Student: What is the target, and where does the binder sit?

Tutor: It is tubulin-specific chaperone A from Smittium culicis, possibly just one domain of it. A nanobody sits against a helical surface that mixes hydrophobic and charged side chains. Every structure and binding verdict here is computed, not measured.

Student: These are the sequences, numbered sequentially along each chain rather than by an antibody scheme.

Target: MSSLKSLKIKSGSLSRLAKDKIVYIKESEQIKLKIDELVKNNADEWDIKKQREILEETLNMLPGCDKRIAVAHEDLSNLVVS

Starting nanobody: EVQLQESGGGLVQAGGSLRLSCAASGSSISTNNMGWYRQAPGKQREVVAVITSDGLAAYVDSVKGRFTISRDNAKNTVYLQMNSLKPEDTAVYYCNVLGVDYSSYGEWGKGTLVTVSS

The two are predicted to dock like this:
């Protein structure tokens, strides 16, 4: 595989991973606001717990995103240096 | 401690444009992720857009392609360019610092009112 083709593939992968991360951050903000509303309105405890579980699941995606981004960044850096 | 002041709201006809500003004072926001939010009359506050410290942005579906969040770290300011405005965009708009933990925000400011007439 040519160095240029490999560089293009790795740059695209890094860009996609970064976009995934910011989407999870946006979604977590949406869930946080929904929880705040439910608490203010004294909503049923089960509804609040369910939203907190969804928030936790969304935020648990972030460490995996960070790890994959770090790997992709290192791969791109090694290709450029070589 | 960061203090945020929103400005740039006003009355505009549908299809028009406005540019909102969020000026920060007290501390630099250059390393913070930032968000724009809005609250329509009688409705709950909602996320509009978020931007990372390095400039990546995401938007809610209802504003994609019409709104642009940006930042100018030298001016310690975040912006929201709003184009193709619709009456359903009518709301008080707020900015805030995204919390470093899962459940916190900074204090909300007074916001800036955007009214879009049909």

How do they meet?

Tutor: The binder's CDR2 lies against target A18, I22 and K26, and its CDR3 reaches E29, K32, L33 and L59. The framework joins in: binder Y37 hydrogen-bonds to target E29, and binder V47 rests on E29 and Q30.

Student: What does L98→E do in the binder's CDR3?

Tutor: The modelled interaction gets weaker. L98 packs against target E29, whereas the mutant has no reliable pose. A glutamate here would put two negative charges side by side, so repulsion is a plausible cause.

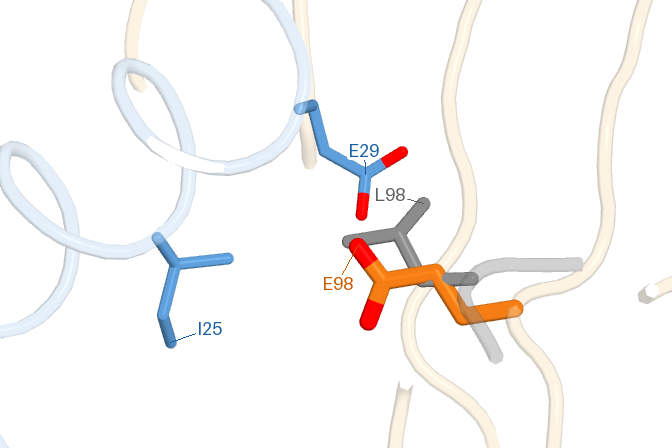
L98→E on the earlier pose, near target I25 and E29, with the old side chain gray, the new one orange and target residues blue. Only one of the repeated predictions is pictured each time, with dashes for its possible hydrogen bonds; the text counts only contacts that most of the models share.

Student: What about A58→R in CDR2?

Tutor: It is predicted to destabilize the complex. The small alanine fits against target I22 and K26, and with arginine the binder cannot be placed with confidence. Its length may crowd the helix, and its charge may repel K26.

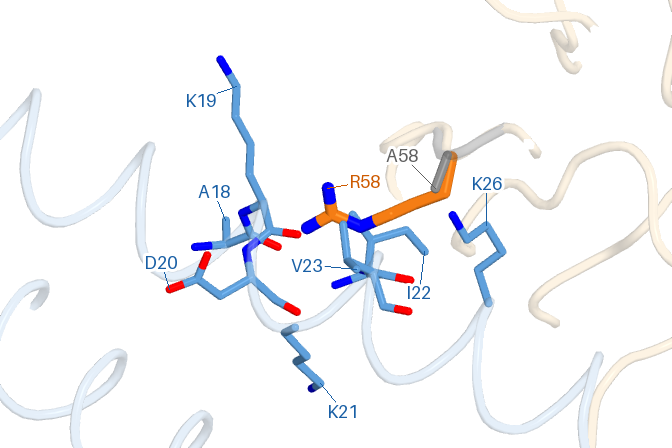
A58→R on the earlier pose, near target I22, V23 and K26.

Student: And A57→P in CDR2, with Y102→G and Y105→F in CDR3?

Tutor: Together they weaken the modelled interaction. Binder A57 only grazes target I22, but Y102 meets K32 and L59, and Y105 hydrogen-bonds to E29. The mutant removes a ring and a hydroxyl and alters backbone flexibility. Its pose is uncertain, and no one substitution can be blamed.

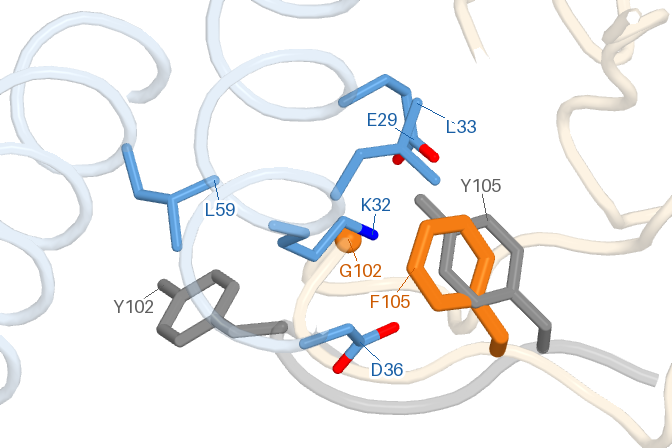
Y105→F and Y102→G with target E29, K32, L33 and L59.

Student: How does N33→L in CDR1 fare?

Tutor: The prediction is a less stable complex. Binder N33 hardly reaches target I25, and leucine yields no trustworthy pose. So faint a contact does not explain the loss.

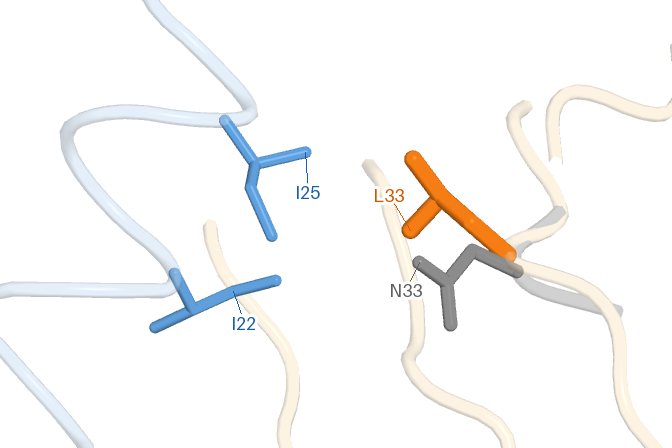
N33→L on the earlier pose, near target I22 and I25.

Student: What happens with V50→K in CDR2 plus Y105→N?

Tutor: Modelled binding weakens. V50 packs on target I22 and K26, and Y105 covers E29, K32 and L33. No dependable pose emerges, but a lysine beside K26 and the loss of the ring could each hurt.

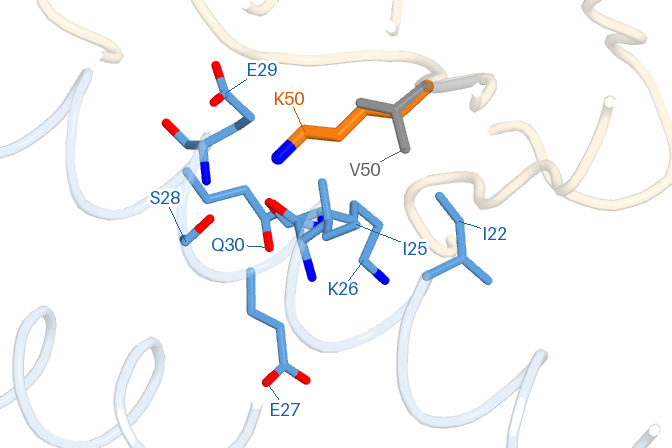
V50→K on the earlier pose, near target I22, K26 and E29.

Student: Suppose N33→L is paired with Y105→F?

Tutor: That pair is predicted to destabilize the complex, again leaving the pose unresolved. Phenylalanine lacks the hydroxyl that tyrosine can offer target E29. However, N33→L loses by itself, so this says little about F105.

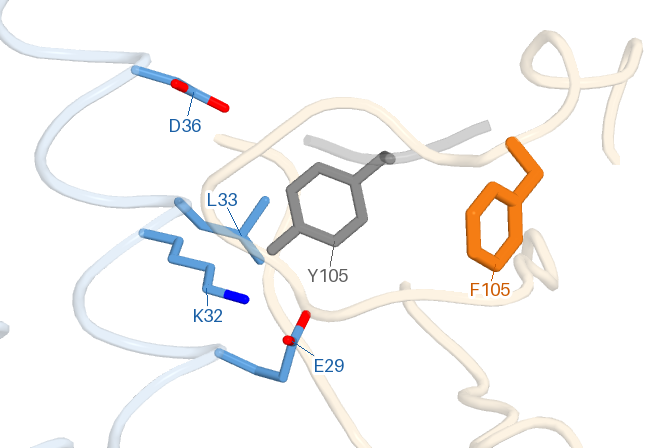
Y105→F with target E29, K32, L33 and D36.

Student: What about V50→D with L98→N?

Tutor: The modelled interaction is weaker, with no convincing placement. Hydrophobic side chains that rest on target I22, K26 and E29 both become polar. Burying polar groups without good partners is costly, which may apply at either position.

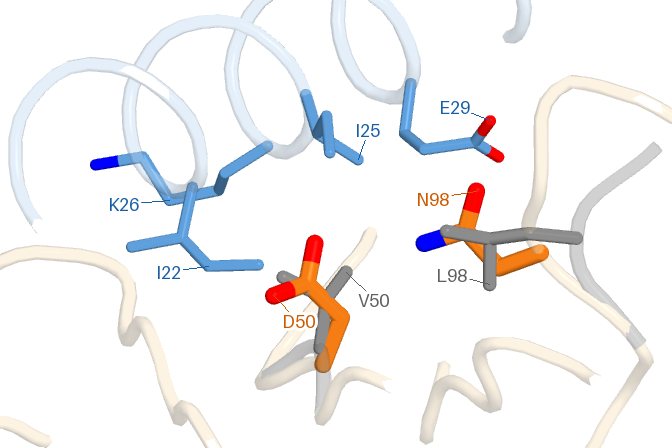
V50→D and L98→N on the earlier pose, near target I22, K26 and E29.

Student: And L56→M in CDR2 with L98→E?

Tutor: Predicted stability falls. Binder L56 touches target A18, but the pose is too uncertain to say what methionine does. L98→E already loses alone and could account for the result.

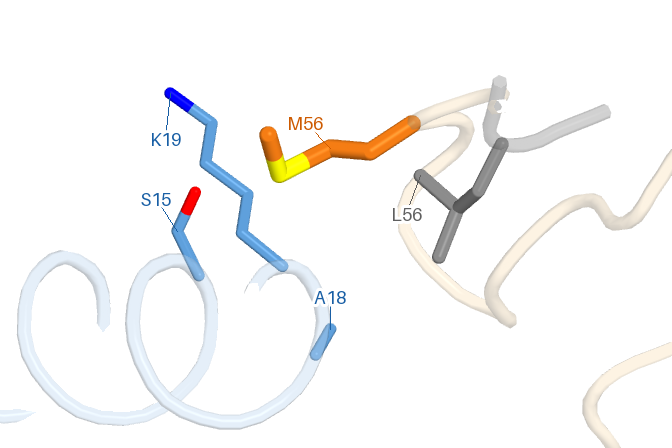
L56→M with target S15, A18 and K19.

Student: What does L98→I do?

Tutor: The modelled interaction gets much stronger, and this mutant becomes the running best. Like leucine, isoleucine packs on target E29, but its neighbors adjust. Binder Y37 now packs on E29 too, and S104 gains a backbone hydrogen bond to K32. Y102 leaves L59 and hydrogen-bonds to D66. Isoleucine branches closer to the backbone, which may seat CDR3 better while keeping the position hydrophobic.

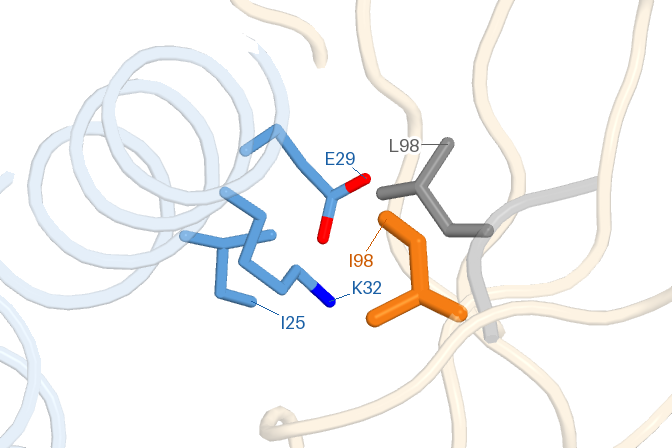
L98→I with target I25, E29 and K32.

Student: With I98 in place, what about Y102→W?

Tutor: It is predicted to destabilize the complex. Tryptophan keeps the tyrosine's packing on target I25 and L62 and its backbone hydrogen bond to K32, but loses the bond to D66. That loss may contribute, or the larger ring may fit less well.

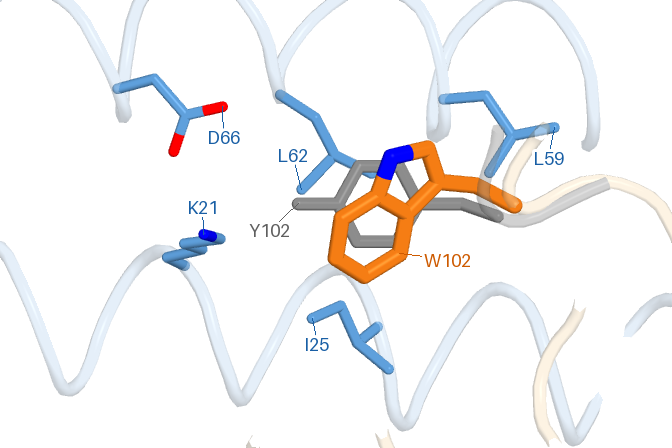
Y102→W with target I25, L62 and D66.

Student: How about T52→I in CDR2, with I98→H and Y105→H?

Tutor: This mutant's modelled interaction is weaker than that of the running best. Binder positions 52 and 98 still touch target I22 and E29, respectively. Y105, which in the running best packs on K32 and L33 and hydrogen-bonds to D36, gives way to a histidine that keeps K32 and bonds to E29. Binder A58 also loses K26, and S104 its bond to K32. Uncovering the hydrophobic L33 may matter, though the effects cannot be separated.

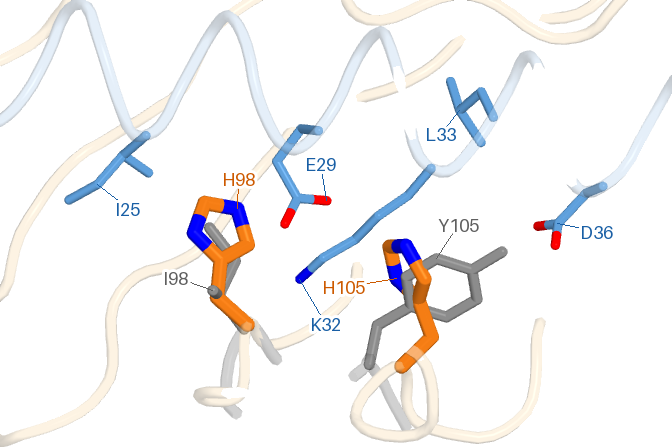
Y105→H and I98→H with target E29, K32, L33 and D36.

Student: What comes of L56→M, Y102→Q and Y105→F together?

Tutor: They are predicted to stabilize the complex, and all three join the running best. Binder M56 keeps target A18. Q102 trades I25, L62 and D66 for L59 while retaining the backbone bond to K32, so the D66 bond is evidently dispensable here. F105 stays on K32 and L33 and packs against D36 instead of hydrogen-bonding to it. I98 also reaches I25. No substitution earns the credit alone, but M56 and F105 show that members of a losing combination can work in other company.

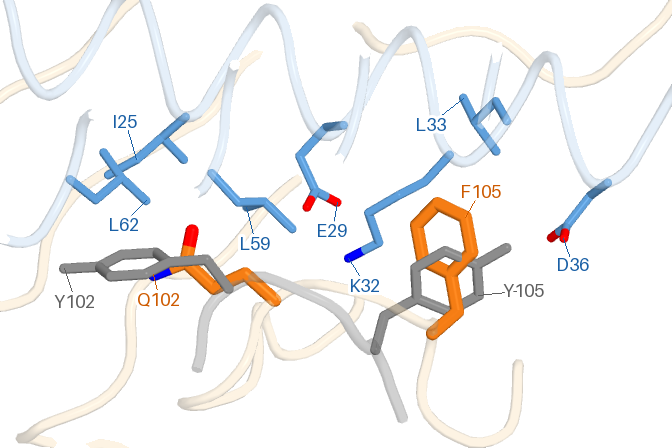
Y102→Q and Y105→F with target I25, K32, L33, D36 and L59.

Student: What about V50→N and Y59→R in CDR2, with F105→M?

Tutor: The modelled interaction gets far weaker, and no credible pose remains. The mutant puts a polar group where V50 meets target I22 and removes the ring lying on K32 and L33. It also adds positive charge at binder 59, whose backbone bonds to K26. Any of these could contribute.

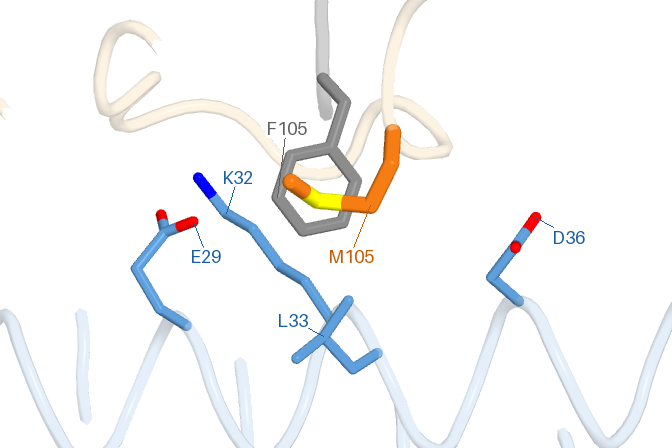
F105→M with target E29, K32, L33 and D36.

Student: And A58→V?

Tutor: The complex is predicted to be less stable. Valine keeps target I22 and K26 and adds I25, while binder M56 gains K21 and Q44 hydrogen-bonds to E37. However, V50 slips from I22 and K26 toward E29, and V47 loses Q30. As with arginine, extra bulk seems unwelcome, here apparently displacing neighboring contacts.

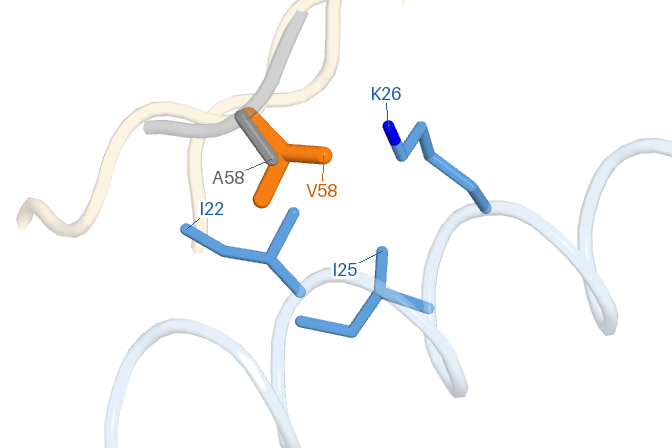
A58→V with target I22, I25 and K26, the old binder laid onto the new pose.

Student: What do T52→D and CDR3's S103→T do?

Tutor: They strengthen the modelled interaction, and both enter the running best. D52 only brushes target I22, where threonine packs against it. T103 stays peripheral near K32, L55 and L59, and now also E56. Q102 loses its backbone bond to K32, but binder M56 gains I22, A58 gains V23, and A57 forms a backbone hydrogen bond to K19. The benefit may be indirect, through a better-seated CDR2, and belongs to the pair.

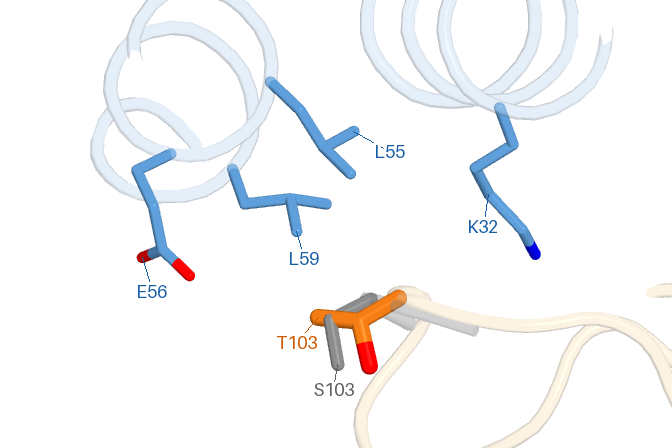
S103→T with target K32, L55, E56 and L59.

Student: What does V50→W do?

Tutor: It is predicted to destabilize the complex severely. Tryptophan touches target I25 instead of I22 and K26, and binder M56 loses A18, K19 and I22. Binder R45 also comes close to the like-charged K40. New hydrogen bonds from Q102 to K32 and W108 to D36 do not compensate. The large ring probably levers CDR2 away from the helix.

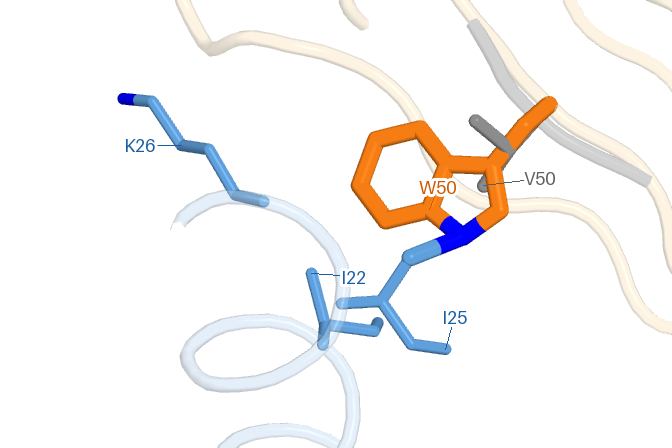
V50→W with target I22, I25 and K26, the old binder laid onto the new pose.

Student: Which design comes out best overall?

Tutor: The one carrying T52→D, L56→M, L98→I, Y102→Q, S103→T and Y105→F. Its interface is confidently modelled, and its predicted binding is far stronger than at the start.

Final nanobody: EVQLQESGGGLVQAGGSLRLSCAASGSSISTNNMGWYRQAPGKQREVVAVIDSDGMAAYVDSVKGRFTISRDNAKNTVYLQMNSLKPEDTAVYYCNVIGVDQTSFGEWGKGTLVTVSS

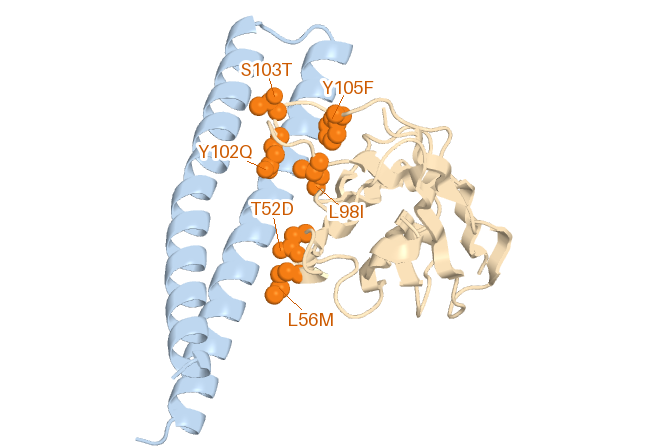
The final complex, with the target pale blue, the binder pale orange and side chains that differ from the start as orange spheres.

Student: So what does this target want from a binder?

Tutor: The predictions favor compact hydrophobic packing along the helix. Around target I22 and K26, that means valine at binder 50 and alanine at 58, with M56 reaching toward A18 and K19. Against target I25 and E29 they favor isoleucine at 98, the clearest single gain, with framework Y37 supplying a hydrogen bond to E29. Target K32 and L33 appear to suit a phenylalanine or tyrosine at 105, although that evidence comes from combinations. Polar side chains are tolerated at binder 52, 102 and 103.

The predictions disfavor extra bulk at binder 50 and 58, glutamate at 98, leucine at 33 and tryptophan at 102. Polar or charged residues at 50 also lose, though only ever alongside other substitutions.